Reshaping a minibinder for a putative phosphoglycerate mutase

The target is a putative phosphoglycerate mutase from Microbacterium sp. BK668: MKRLILVRHAEPEWPSGQAIGRRDPPLSAEGREQARALARALSDQPVAQVFSSSRARAVQTGESIAELQRIPVEVPPEDFFNDFAIGDWEGRPQAELQADPLFQAFLSDPAGVIPPGAPESVESLHHLQDRVEAGLRRVFEAVGDADCGLVVTHADIVRIALTSLLDIDATRFLRFAVPRASITVVEKPLEKPTLSRLGWTTGDDL

The starting binder has 76 residues: MFVIIKVLKDENFDIDFLREVLLLFIDKGYTVELDASEDEPDYIYIIVPIPPNELIDVLPSEYIKQEGDRYVVVKR

A model of the two together, with the target as the first chain:
């Protein structure tokens, strides 16, 4: 594989400034326009296969990218690229979370603090890192010697993937800004990886 | 206030140099955005919320070539 493309999904039908986690809103009307713009921006990339999170917002973004070129789309059954499981933080406004002492503890020590919630609704940073790295191996194996693999996923998944590919400790993942509908391109991900495009947005910040 | 830092991908560039530059900001608590421009394909942009006058406290001067209000970063 010569190129790995990481895409954060387009705008969901979701209240602005509220955490989503594993909630499953579809793309908004604006998000569908963004997904079409992503498809055009990526139309010259020789993408052999699209991999997606199981979340509707990711699947719909990935289907839009793949449609014109009839690229195969896979949602891995292990769901490697699903969003961070944040439990009781789902649906909470960002301002409320910033005032929450447990959320502040997580920001300071993401390896030592698990989000609050039922056990099946949360995960540790270690578990997140393990599944993202397994997902990347799945992509590398599936694409093989083909030119390009593409993953449609979420901000925290792109962040973890970047820490892994850059050989940066995963506890630093929150230090990467990953705008919605952004495209991150990693050249030669199995050799000495280089970045050619990261954090791009469809609007170029109108 | 944001500063745009342009890391040149020349023949001396490697991912270890990019990681070193990123960690200089990250280890001081900055959140970074990586970007690119189609007009300058040989550069990686690092966008950092740092006042320009504080940049010299983070980047070694031997990495920097200043071009007006932008900072070009080159390995060597």
């Amino acid at each position: 594989m010569k190129r790995l493309i990481l895409v954060r999904h387009a705008e969901p039908e979701w209240p602005s400034g509220q955490a989503i986690g594993r909630r499953d809103p579809p793309l908004s009307a604006e998000g569908r326009e963004q997904a079409r713009a992503l498809a055009r921006a990526l139309s010259d990339q020789p993408v052999a296969q699209v991999f997606s999170s199981s979340r509707a917002r990711a699947v719909q973004t990935g289907e839009s990218i793949a449609e014109l070129q009839r690229i195969p789309v896979e949602v891995p059954p292990e769901d490697f690229f699903n969003d961070f499981a944040i439990g009781d933080w789902e649906g909470r406004p960002q301002a409320e979370l910033q005032a929450d002492p447990l959320f502040q503890a997580f920001l300071s020590d993401p390896a030592g603090v698990i989000p609050p919630g039922a056990p099946e609704s949360v995960e540790s940073l270690h578990h997140l890192q393990d599944r993202v790295e397994a997902g990347l191996r799945r992509v590398f194996e599936a694409v093989g010697d083909a030119d390009c693999g593409l993953v449609v996923t979420h901000a925290d998944i792109v962040r973890i993937a970047l820490t892994s590919l850059l050989d940066i400790d995963a506890t630093r993942f929150l230090r990467f800004a990953v705008p919605r509908a952004s495209i991150t391109v990693v050249e030669k991900p199995l050799e000495k990886p280089t970045l050619s495009r990261l954090g791009w947005t469809t609007g170029d910040d109108l | 206030m944001f500063v745009i830092i342009k890391v040149l991908k020349d023949e001396n560039f490697d991912i270890d140099f990019l990681r070193e530059v990123l960690l200089l900001f990250i280890d001081k608590g900055y959140t970074v955005e990586l970007d690119a421009s189609e007009d300058e394909p040989d550069y990686i942009y690092i966008i950092v919320p740092i006042p320009p006058n504080e940049l010299i406290d983070v980047l070694p001067s031997e990495y920097i070539k200043q071009e007006g209000d932008r900072y070009v970063v080159v390995k060597r």

The site mixes greasy side chains (target L166, I168, F176, L195 and L198) with charged ones (R172 and R175). The binder covers it with its first helix, the following loop and neighbouring strands. All structures and binding effects here are computed, not measured. Each trial alters the template, meaning the best design up to that point.

The first trial is I15M with R19M. Binder I15 rests against target L166 and P193, while R19 hydrogen-bonds to the L166 backbone and lies along D167 and I168. Is predicted binding stronger or weaker?

Result: Much weaker, with no reliable placement of the binder. Methionine cannot donate arginine's side-chain hydrogen bond, though either substitution could be responsible.

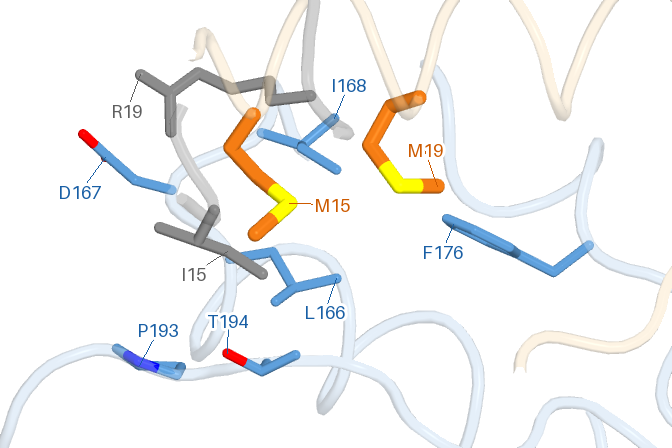
I15M and R19M near target L166, D167, I168 and P193, with old side chains gray, new ones orange and target residues blue. The close-ups each come from a single predicted structure, whose polar contacts are dashed; the text counts only contacts that most of the models share.

R19H comes with D35L, on the second strand, where the aspartate only grazes target L198, G199 and W200. Does modelled binding improve?

Result: No, it declines sharply, and the pose is uncertain. Histidine may fall short of arginine's reach, and leucine adds bulk at 35.

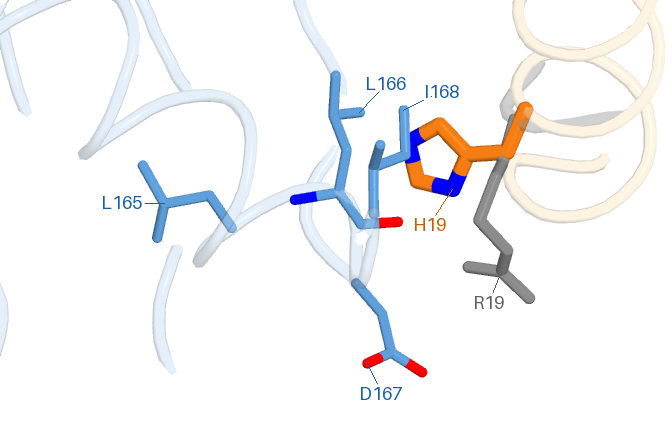
R19H overlaid on the template's pose, beside target L166, D167 and I168.

A36G and D39K alter a binder loop. A36 touches target S196 and R197, while D39 has no lasting partner. Would this binder be expected to hold on more firmly?

Result: Yes, more firmly, and it becomes the template. G36 makes a backbone-to-backbone hydrogen bond with target R197, and binder E38 gains contact with L198. Losing the methyl group may let the chains approach, although K39, still without a partner, could contribute through charge.

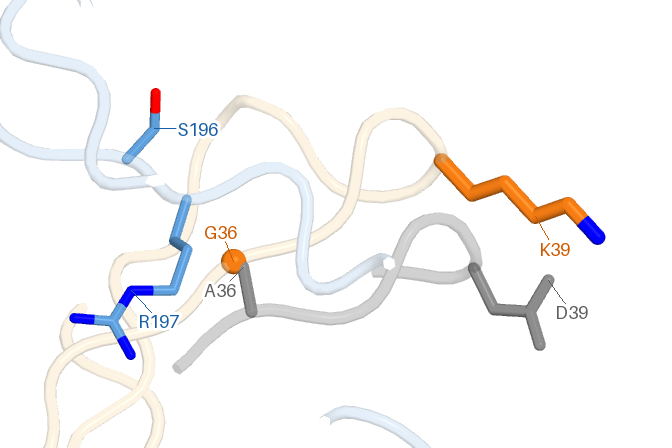
A36G and D39K, with target S196 and R197.

Next come E33D and G36T. Binder E33 now touches target A177 and P179 and forms a salt bridge with R197, the backbone partner of G36. Is predicted binding diminished?

Result: Yes, greatly. D33 keeps only A177. T36 hydrogen-bonds to S196 and R197, but binder L34 loses target F176. A branched side chain at 36 may shift the strand off its hydrophobic seat.

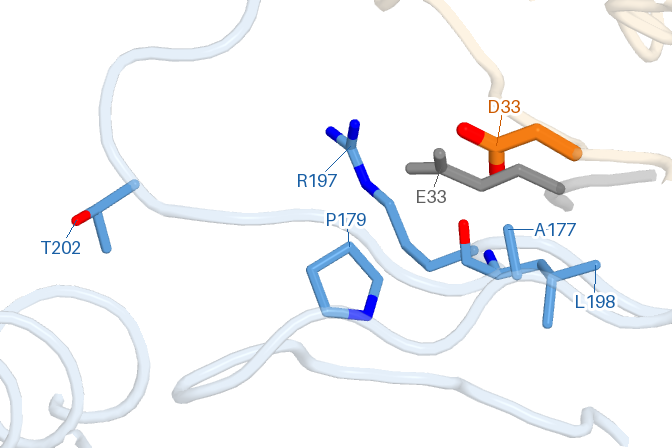
E33D near target A177, P179 and R197.

Binder T31 lies against target R175 and A177, and E38 hydrogen-bonds to Q45 and touches L198. Does T31I with E38K do anything to computed binding?

Result: Yes, it strengthens it, and both substitutions are kept. I31 offers the same neighbours a greasier surface, and K38 forms a salt bridge with target D44. Binder K9 also gains a hydrogen bond to the L195 backbone, while E33 loses its salt bridge. Either substitution could explain the gain.

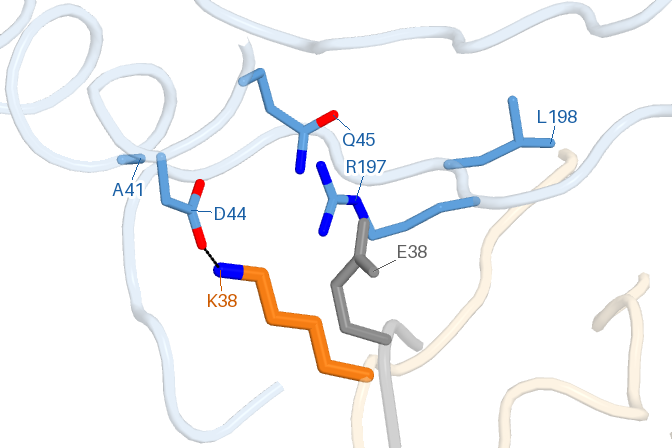
E38K near target A41, D44 and Q45.

I31Y and V32Y follow. Binder I31 contacts target R175 and A177, while V32 pairs its backbone with both and leans on F176. If only predicted improvements qualify, does this one?

Result: It doesn't; binding drops steeply and no dependable pose emerges. Two aromatic rings probably crowd a stretch where the backbones must meet.

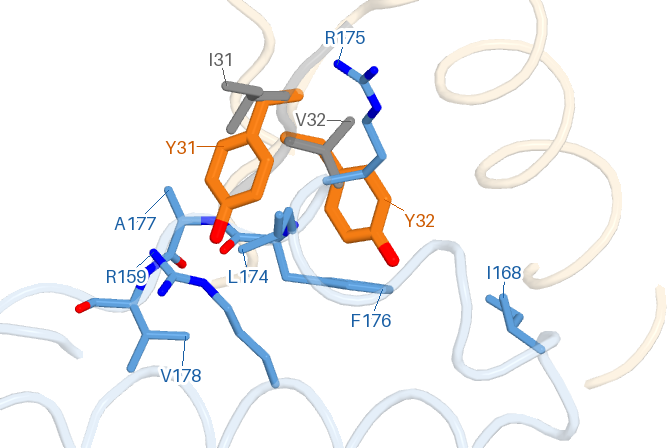
I31Y and V32Y overlaid on the template's pose, near target R175, F176 and A177.

With D35V and K39D, the binder changes two light contacts: D35 skims target L198 to W200, and K39 brushes D205. Is modelled binding stronger or weaker?

Result: Far weaker. V35 reaches target L206, but binder K38 loses its salt bridge to D44, and L18 loses L166. Valine may displace the strand, and D39 returns a negative charge to a loop near target aspartates.

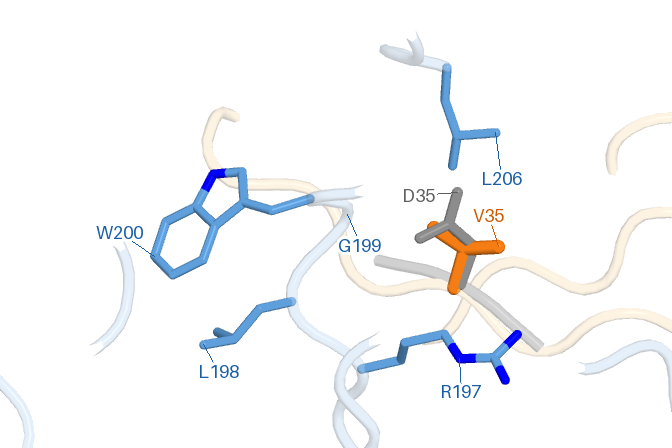
D35V near target L198, G199, W200 and L206.

D35G removes that same lightly touching side chain, and R70G removes one with no consistent target contact. Does predicted binding improve?

Result: Yes, and this becomes the template. Neither glycine makes a substantial contact, but binder L22 now meets target F176 and L34 meets L162, while E33 leaves A177. Clearing position 35 plausibly lets the hydrophobic face settle in, though R70G is not tested separately.

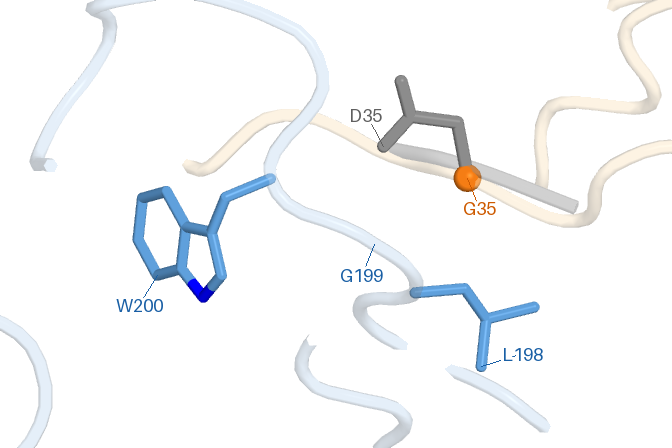
D35G beside target L198, G199 and W200.

R19E and L23I sit on the binder's helix. R19 bonds to the target's L166 backbone beside D167, and L23 rests on I168 and R172. Would the modelled grip be firmer?

Result: No, far less firm, with no convincing pose. Glutamate cannot donate that hydrogen bond and would face a like charge at D167, making it the likelier culprit.

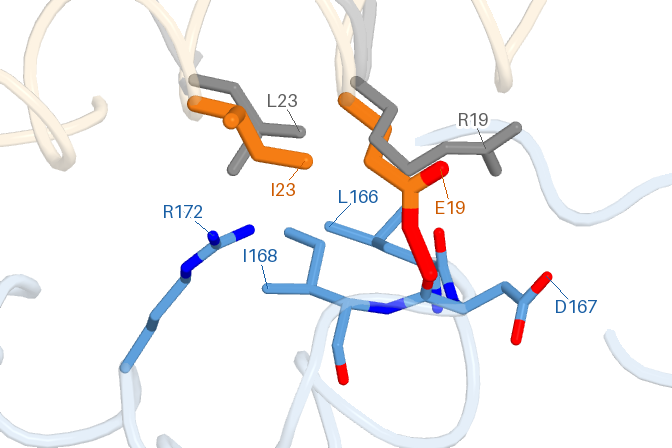
R19E and L23I near target L166, D167, I168 and R172.

L23D puts a charge in place of the leucine against target I168 and R172, while G35W enlarges a residue that just skirts L198 and G199. Is computed binding diminished?

Result: Yes, severely. D23 scarcely reaches I168. W35 finds target W200, D204 and L206, and binder D14 and R19 gain salt bridges, but the L22–F176 and L34–L162 contacts vanish. The new contacts seem a poor trade for hydrophobic packing.

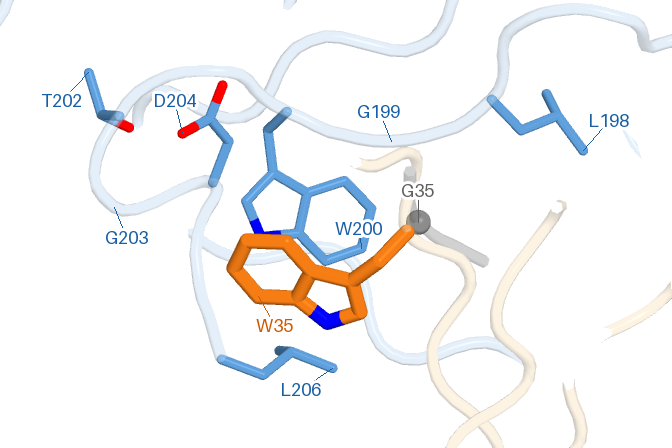
G35W among target W200, D204 and L206.

Binder I26 nestles against target R172, R175 and F176, and D27 forms a salt bridge with R172. Does I26K with D27E affect predicted binding?

Result: Yes, it weakens it greatly, leaving the pose unresolved. E27 keeps its charge, so suspicion falls on lysine, which puts a positive charge beside two arginines.

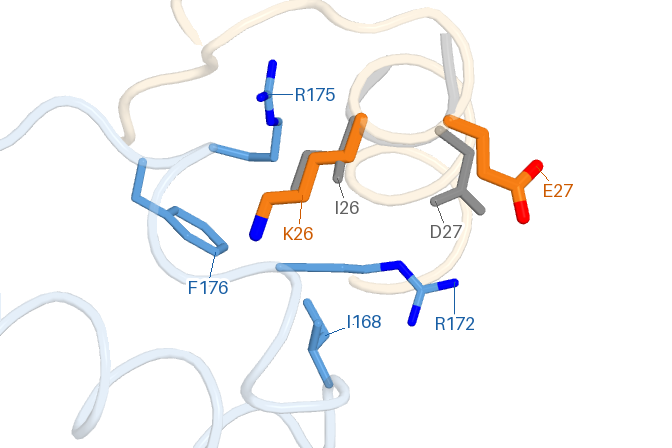
I26K and D27E overlaid on the template's pose, near target R172, R175 and F176.

E33K and Y43K put lysines on two binder strands. E33 now touches only target P179, and Y43 grazes S196. Does the pair qualify as a predicted improvement?

Result: It doesn't; binding is about flat, and the template stays. Both lysines keep the old contacts, though binder K38 loses one with target W200. Charge at 33 seems to matter little in this template.

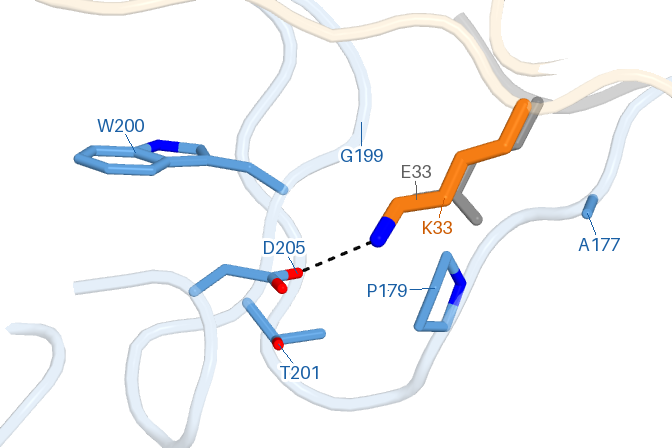
E33K near target A177 and P179.

E33D is now paired with L34F. Binder E33 touches target P179, and L34 sits among L162, F176 and L198. Is modelled binding stronger or weaker?

Result: Neither; about equal, so neither is kept. D33 touches A177 and forms a salt bridge with R197. F34 retains F176 and trades its other partners for L195 and S196, suggesting room for another hydrophobic shape.

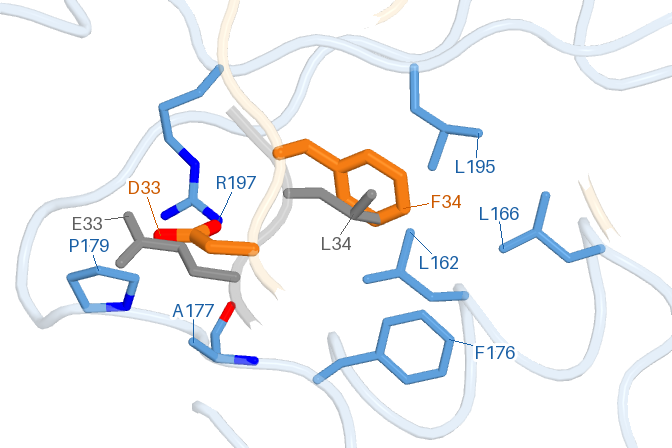
L34F and E33D near target F176, A177, L195 and R197.

I26M and L34H alter two binder residues that share target F176. I26 also touches R172 and R175, and L34 touches L162 and L198. Does computed binding improve?

Result: No, it declines steeply. M26 loses R172. H34 hydrogen-bonds to the backbone of L198 and G199 but leaves L162 and F176, and binder L22 and L23 lose hydrophobic contacts too. Histidine is probably too polar for this patch.

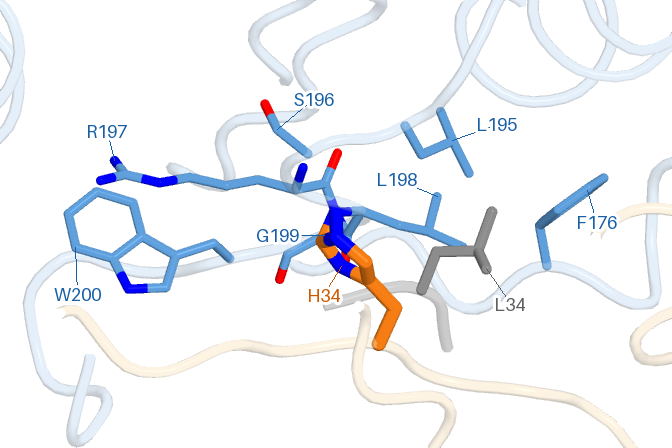
L34H near target F176, L198 and G199.

Binder L18 covers target L166 and L195, while I26 lies against R172, R175 and F176. With L18N and I26N, would the predicted hold be firmer?

Result: No, much less firm, and the binder cannot be placed with confidence. Small polar amides are likely poor cover for these greasy surfaces.

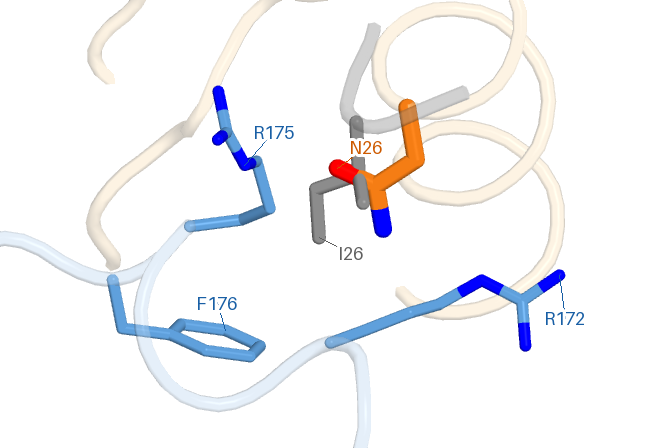
I26N overlaid on the template's pose, beside target R172, R175 and F176.

K9E and R19D reverse the charges of two binder residues that hydrogen-bond to the target backbone, at L195 and L166 respectively. Is modelled binding diminished?

Result: Yes, drastically, and no trustworthy pose remains. Carboxylates cannot donate hydrogen bonds to backbone carbonyls, so both links are presumably lost.

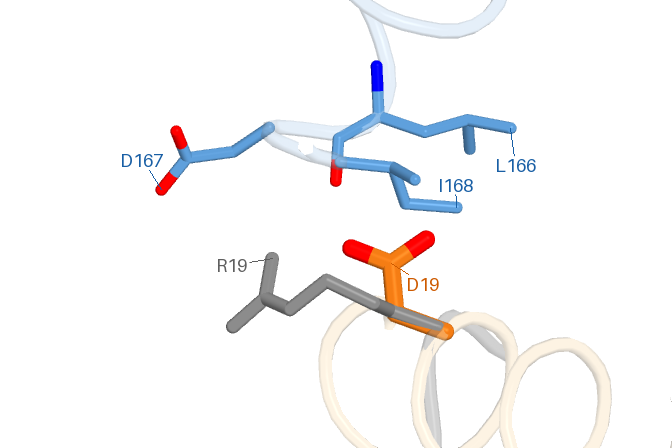
R19D overlaid on the template's pose, near target L166, D167 and I168.

L23I and L34R replace the binder leucines that meet target I168 and R172, and L162, F176 and L198, respectively. Does this do anything to predicted binding?

Result: Yes, it weakens it. I23 only brushes the old partners, while R34 turns to touch L206 and form a salt bridge with D204. That bridge, and another from binder R19 to D167, apparently cannot repay the lost packing.

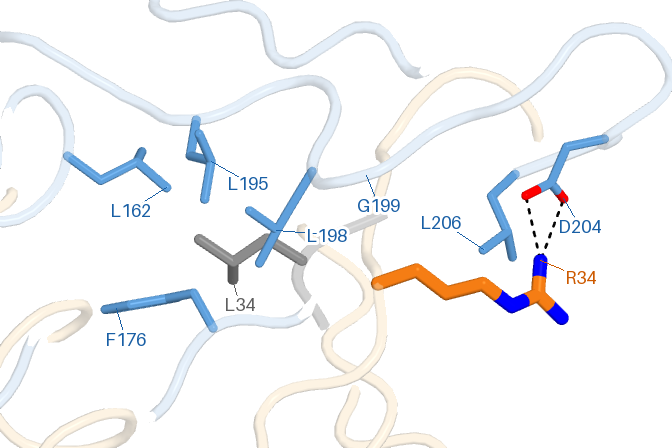
L34R with target L162, F176, L198, D204 and L206.

R19T shortens the binder residue spanning target L166, D167 and I168, and G36D adds a side chain where glycine now just skims L198 and G199. Does this qualify as a computed improvement?

Result: It doesn't; binding falls a long way. T19 keeps the L166 hydrogen bond and the I168 contact but loses D167. D36 forms a salt bridge with R197, yet binder L34 loses L162. Arginine's length or charge may matter beyond its hydrogen bond, or the side chain at 36 may disturb the strand.

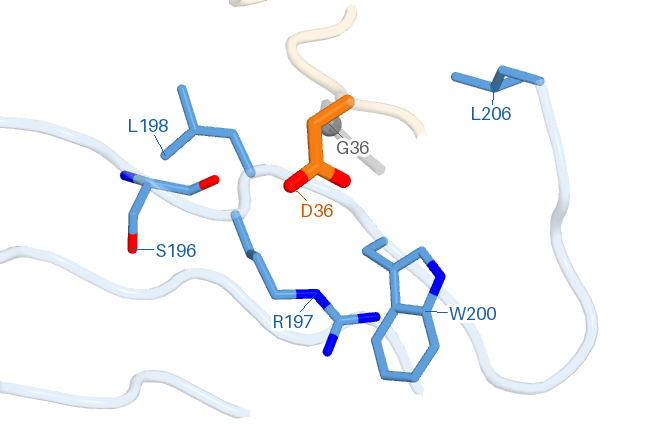
G36D near target S196, R197 and L198.

The best design carries T31I, D35G, A36G, E38K, D39K and R70G. Its modelled interface is confident, and it is predicted to bind far better than the start: MFVIIKVLKDENFDIDFLREVLLLFIDKGYIVELGGSKKEPDYIYIIVPIPPNELIDVLPSEYIKQEGDGYVVVKR

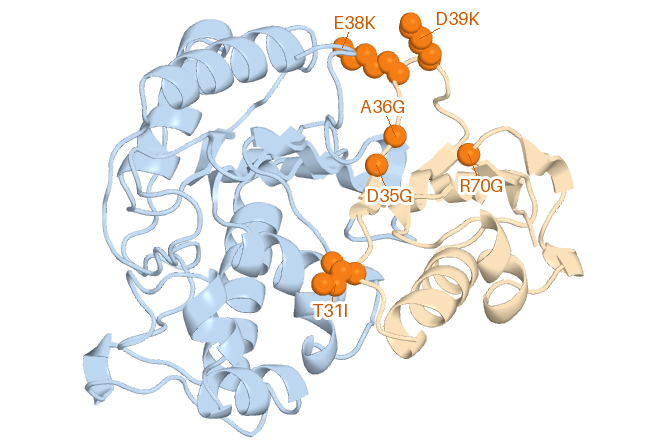
The final complex, with the target pale blue, the binder pale orange and side chains that differ from the start as orange spheres.

The predictions favor a hydrophobic face with polar anchors around it, although paired substitutions leave individual credit uncertain. Binder I15, L18, L22, L23 and I26 cover target L166, I168, F176 and L195. Position 34 suits leucine against L162, F176 and L198, with phenylalanine apparently tolerated. I31 lies on target R175 and A177, and compact V32 pairs its backbone with theirs.

Around that face, the favored design has K9 and R19 bonding to the target backbone, D27 paired with R172, and K38 paired with D44. Every variant replacing R19 fares much worse. Glycine is favored at 35 and 36, while 33 and 43 appear more forgiving. The things to avoid are polar or charged side chains at 18, 23, 26 and 34, tyrosines together at 31 and 32, and bulk at 35 and 36, even when it brings a new contact.